Biochemist: A tryptophan sits on the β-sheet of the iron-sulfur cluster assembly protein CyaY, our target. How does the starting nanobody meet it?

Target: MTDTEFQAVVDATLVQVEEYIESLVDTLDLDADSMRSGNVLTLDFEDKGKMILNSQVANHELWLAAKSGGFHYQYANGEWLETRSKTPFKTHFVELLRGQLGRDCPSF

Starting nanobody: EVQLVESGGGLVQPGRSLTLSCAASGFTISSYFLGWYRQAPGKQRELVAAIIGGSTNYADSVKGRFTISRDNAKNSIYLQMNSLRPEDTALYYCAAIDLATSPDYWGQGTQVTVSS

Backbone model:
Amino acid sequence: MTDTEFQAVVDATLVQVEEYIESLVDTLDLDADSMRSGNVLTLDFEDKGKMILNSQVANHELWLAAKSGGFHYQYANGEWLETRSKTPFKTHFVELLRGQLGRDCPSF
Amino acid sequence: EVQLVESGGGLVQPGRSLTLSCAASGFTISSYFLGWYRQAPGKQRELVAAIIGGSTNYADSVKGRFTISRDNAKNSIYLQMNSLRPEDTALYYCAAIDLATSPDYWGQGTQVTVSS
């Protein structure tokens, strides 16, 4: 994977997360804002804290910081997989989001 | 009282190095998301470097030149800035974010000016 390919996949992933969160604001009346600066996406849930997505070009990894900790994902076969558990990012993100908000959320 | 106090900024020539320090008081940094941010005149504040647990991340513009570190015993965060360029000129802030709550802690900033 080249750095250019990595950046494109990161870009696409951050857009998908933004769109998912926007849909929850609309459908679940969720108090959330997203703010993007380059490859850093900050999800602000007011009194429920924050989640932060970024990337590490040196390792070609997606990086997620949530209240339960920091997690790394590598892209393989068209999806991001968490480096320790091999859990797909979209599944793991929703699990972390449910924990962050203390409520159920639909699948990604 | 919770404080983050930056130091180590100044005027330097291109190609030189600076080390920024950020001393935390009133809380323990070990469990926080710790970041260095910068803001140049007329631009939005941007994340330069971050550390949580043993994991680090950097803006592409500083990769390979800047290194974030922390010293839990001194309750301090550092930014080693090498090979400085004029475009690195900015007000640099440290931040500590408890991702489980809404309040963030921010320093007042230290100016870095890179000019010949």

Structural biologist: Binder F33, A50, I52, S55 and N57 gather around that tryptophan, target W63, while CDR3 pairs with the backbone of target K50. Numbering is sequential along each chain, not an antibody scheme. All structures and changes in binding here are computed, not measured.

Biochemist: What do the binder edits S31G and G54E do?

Structural biologist: Neither S31 in CDR1 nor G54 in CDR2 has a steady target contact. The mutant ranks higher, and both edits carry forward. The new residues make no steady contact either, but binder Y58 gains a backbone hydrogen bond to target Q56, so the effect may be indirect.

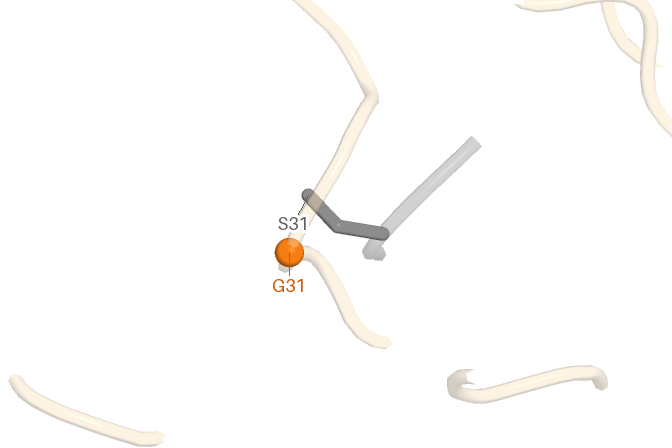
S31G, with the old side chain gray and the new orange; target residues, otherwise blue, are too distant to draw. Here and below, any dashes link polar atoms that lie close in one sampled model; a bond that most other predictions lack is treated as absent in the text.

Biochemist: And L34V with I52F?

Structural biologist: Binder L34 has no lasting contact, while I52 in CDR2 rests against target W63 and G69. This ranks lower. F52 reaches target W63, A65 and G70, but binder S55 loses its hydrogen bond to target W63, and Y58 its bond to target Q56. The ring may crowd CDR2.

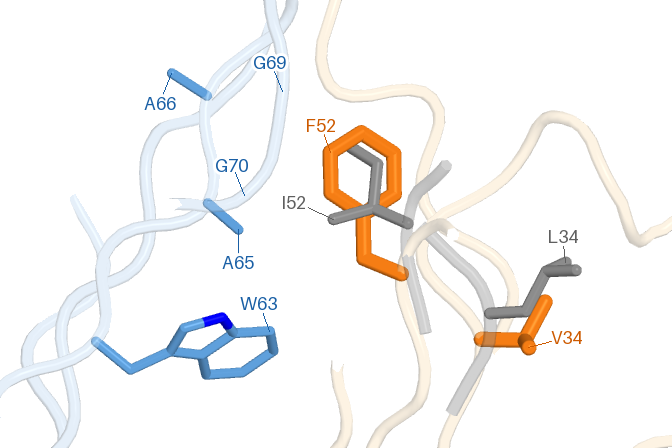
I52F and L34V, with target W63, A65, G69 and G70.

Biochemist: What about N57M and T101Y?

Structural biologist: N57 in CDR2 hydrogen-bonds to target N54 and touches W63; T101 in CDR3 grazes target D47 and G49. The mutant ranks far lower. It has no reliable predicted placement, perhaps partly because methionine cannot replace the amide's hydrogen bonding.

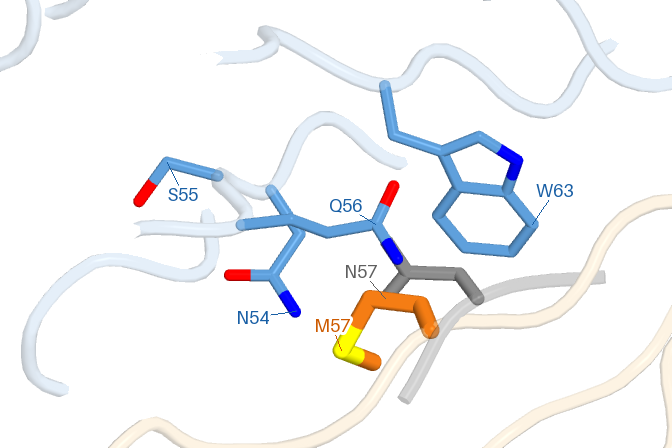
N57M, with target N54, Q56 and W63.

Biochemist: How does I52L with P103K fare?

Structural biologist: Binder I52 touches target W63 and G69; P103 in CDR3 has no steady partner. The pair ranks higher, becoming the best design so far. L52 meets target A65 and G69, K103 stays free, and binder S102 gains hydrogen bonds to target D44 and the E46 and G49 backbones. Removing proline may let CDR3 settle, though neither edit is isolated.

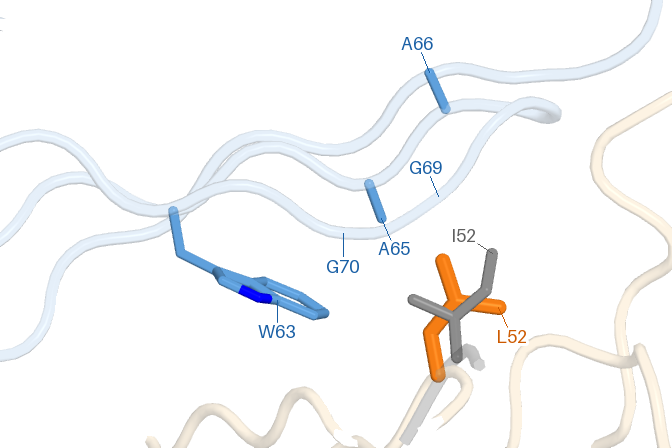
I52L, with target W63, A65 and G69.

Biochemist: A50F and Y58R?

Structural biologist: In CDR2, A50 lies against target W63, and Y58 skims target N54 through Q56. Together the edits rank far lower. F50 meets target N54 instead, R58 remains peripheral, and binder F33 and S55 lose contacts with target W63. Added bulk plausibly disrupts the fit around the tryptophan.

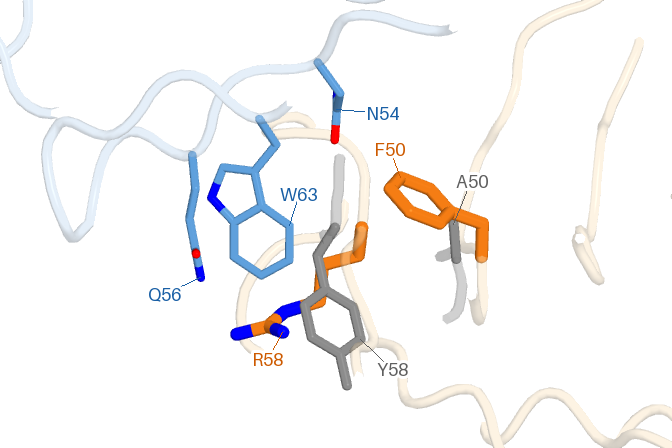
A50F and Y58R, with target N54, Q56 and W63.

Biochemist: What happens with Y58E and A100I?

Structural biologist: Y58 only brushes the target; A100 in CDR3 pairs backbones with target G49 and touches K67. This mutant ranks far lower. I100 keeps both contacts and E58 stays marginal, while binder L99 loses target K67. These small shifts hardly explain the drop.

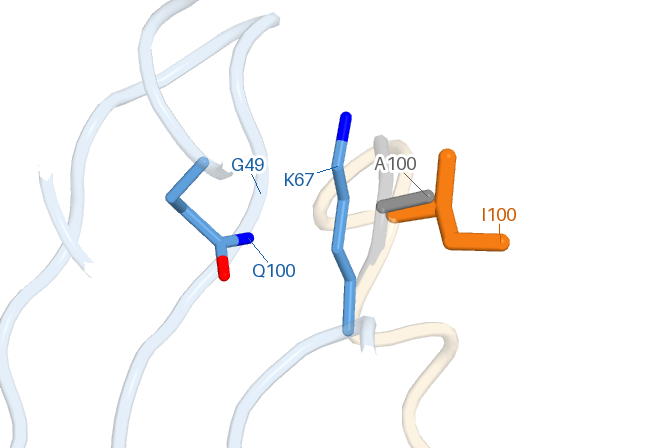
A100I, with target G49, K67 and Q100.

Biochemist: And T56L with S102T?

Structural biologist: T56 in CDR2 grazes target Q56, W63 and H72; S102 hydrogen-bonds to target D44, E46 and G49. The result ranks far lower. L56 still only grazes, while T102 touches target E46 and D47 without those bonds. Its extra methyl may not fit this turn.

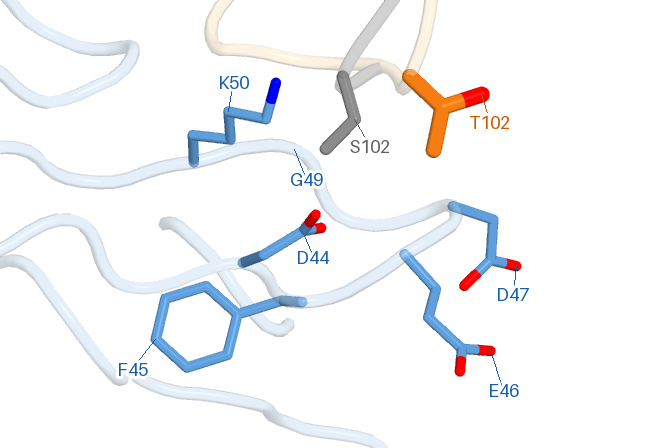
S102T, with target D44, E46, D47 and G49.

Biochemist: What about L52K and D104Q?

Structural biologist: Binder L52 sits on target A65 and G69, and D104 in CDR3 forms a salt bridge with target K50. The mutant ranks far lower, with no dependable pose. Putting charge on a nonpolar patch or removing the ion pair could each be responsible.

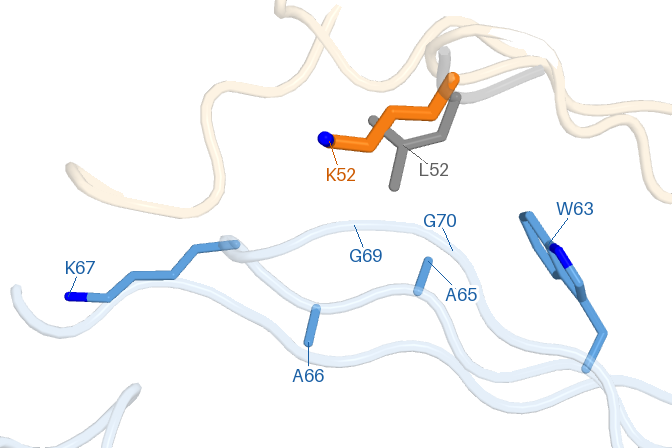
L52K laid onto the earlier design's pose, with target W63, A65 and G69.

Biochemist: Y58S together with L99Q?

Structural biologist: Y58 is peripheral, but L99 in CDR3 nestles among target K50, A65, A66 and K67, its backbone bonding to target K50 and Q100. These edits rank far lower. The complex is uncertain; glutamine probably suits that largely nonpolar niche poorly.

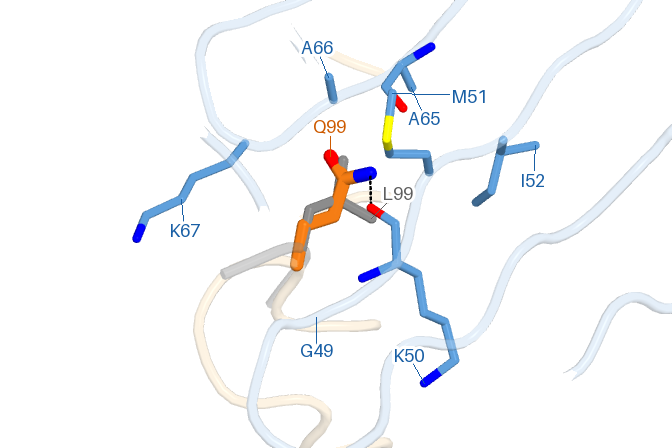
L99Q, with target K50, A65, A66 and K67.

Biochemist: And L99D with T101I?

Structural biologist: L99 fills that niche, while T101 brushes target E46, D47 and G49. The mutant ranks far lower and cannot be placed reliably. Burying aspartate would mean stripping water from a charge, a likely cost.

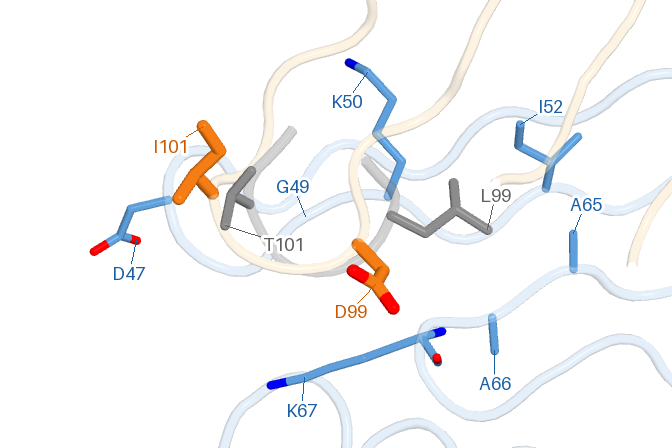
L99D and T101I, with target D47, G49, K50 and A65.

Biochemist: How about S55Y and S102W?

Structural biologist: Binder S55 in CDR2 hydrogen-bonds to target W63 and H72, and S102 to the target turn around E46. This pair ranks far lower. No trustworthy pose emerges; large rings probably cannot fit where small hydroxyls bond.

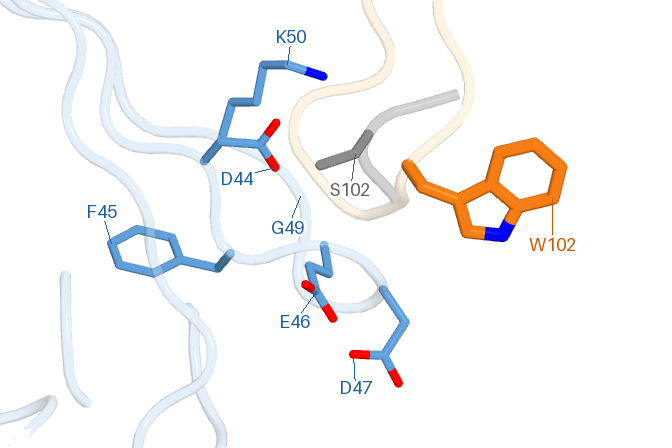
S102W, with target D44, E46, G49 and K50.

Biochemist: What do F33M and L52I give?

Structural biologist: F33 in CDR1 contacts target I52, W63 and A65; binder L52 contacts target A65 and G69. The mutant ranks higher and is now the best design so far. M33 keeps only target I52, the restored binder I52 touches target G69, and binder Y58 recovers its backbone bond to target Q56. Flexible methionine may ease the fit, but the edits cannot be separated.

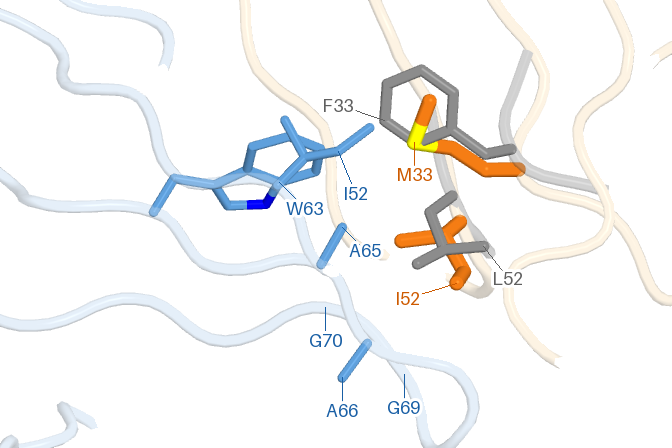
F33M and L52I, with target I52, W63, A65 and G69.

Biochemist: N57Y and A100W?

Structural biologist: N57 bonds to target N54, and A100 lies between target G49 and K67. The combination ranks far lower, without a credible placement. Either aromatic ring could be too bulky.

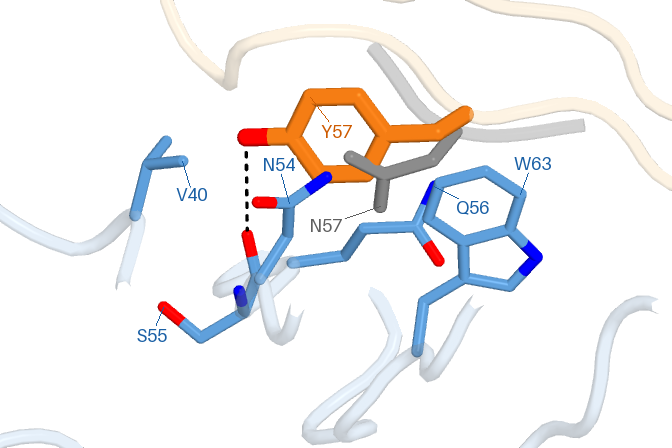
N57Y, with target N54, Q56 and W63.

Biochemist: What about T56S with L99E?

Structural biologist: T56 skims target W63 and H72; L99 occupies its niche beside target K50. This ranks far lower, and its pose is unresolved. The nearby target lysines apparently do not make an acid a substitute for leucine.

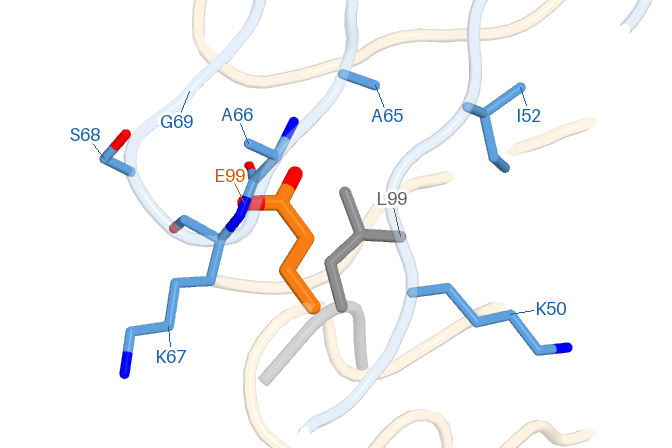
L99E laid onto the earlier design's pose, with target K50, A65 and K67.

Biochemist: And L99S with S102Q?

Structural biologist: Both original residues lean on target K50, and S102 bonds to the target's E46 and G49 backbones. The mutant ranks far lower, leaving no reliable contacts to read. Serine may underfill the niche, and glutamine may overreach the turn.

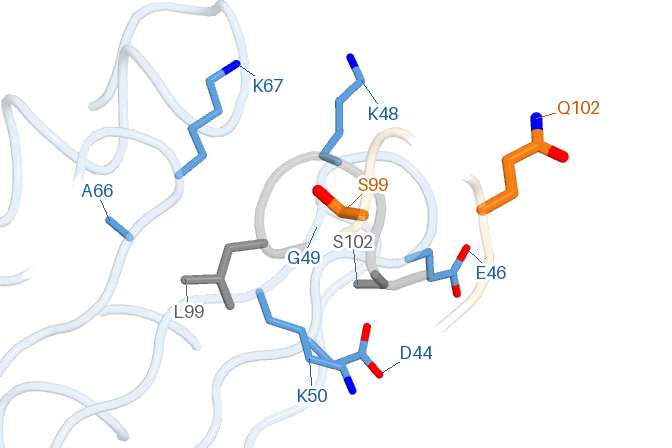
L99S and S102Q laid onto the earlier design's pose, with target E46, G49, K50 and K67.

Biochemist: How do N57F and T101N fare?

Structural biologist: N57 bonds to target N54 and touches W63; T101 grazes the target turn. The pair ranks far lower. F57 contacts target N54, Q56 and W63 without the hydrogen bond, and N101 stays marginal. Binder S55 and T56 gain hydrogen bonds, but S102 loses its packing against target G49 and K50. The gains seemingly cannot offset the losses.

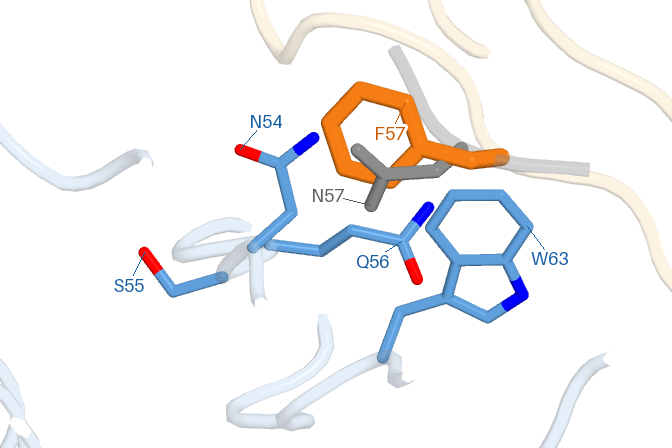
N57F, with target N54, Q56 and W63.

Biochemist: Which design is best overall?

Structural biologist: The one carrying S31G, F33M, G54E and P103K. It ranks far higher than the start, with a confidently predicted interface.

Its sequence: EVQLVESGGGLVQPGRSLTLSCAASGFTISGYMLGWYRQAPGKQRELVAAIIGESTNYADSVKGRFTISRDNAKNSIYLQMNSLRPEDTALYYCAAIDLATSKDYWGQGTQVTVSS

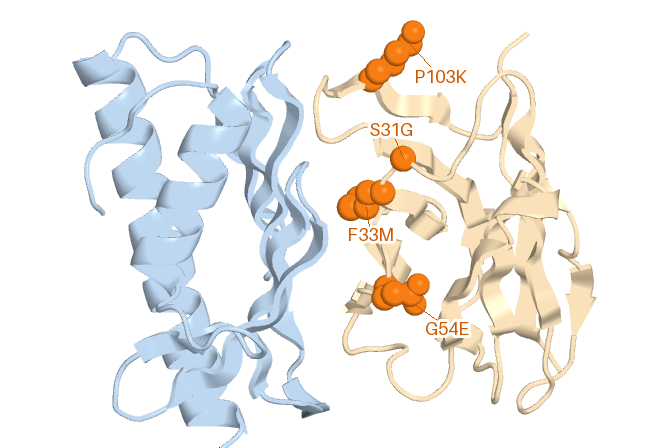
The final complex, target pale blue and binder pale orange, with side chains that differ from the start as orange spheres.

Biochemist: So what does this target want from a binder?

Structural biologist: Around target W63, the predictions favor modest binder side chains: alanine at 50, isoleucine or leucine at 52, and hydrogen-bonding serine at 55 and asparagine at 57, with methionine at 33 against target I52. In CDR3 they favor leucine at 99 for the nonpolar niche, alanine at 100, serine at 102 for the target's backbone, and aspartate at 104 opposite target K50.

They disfavor aromatic rings at binder positions 50, 52, 55 and 57, charge at 52, polar or acidic residues at 99, and added bulk at 100 or 102. Every mutant replacing binder Y58 also ranks far lower, so keeping it is prudent. Because the edits come in pairs, each single-position preference remains an inference.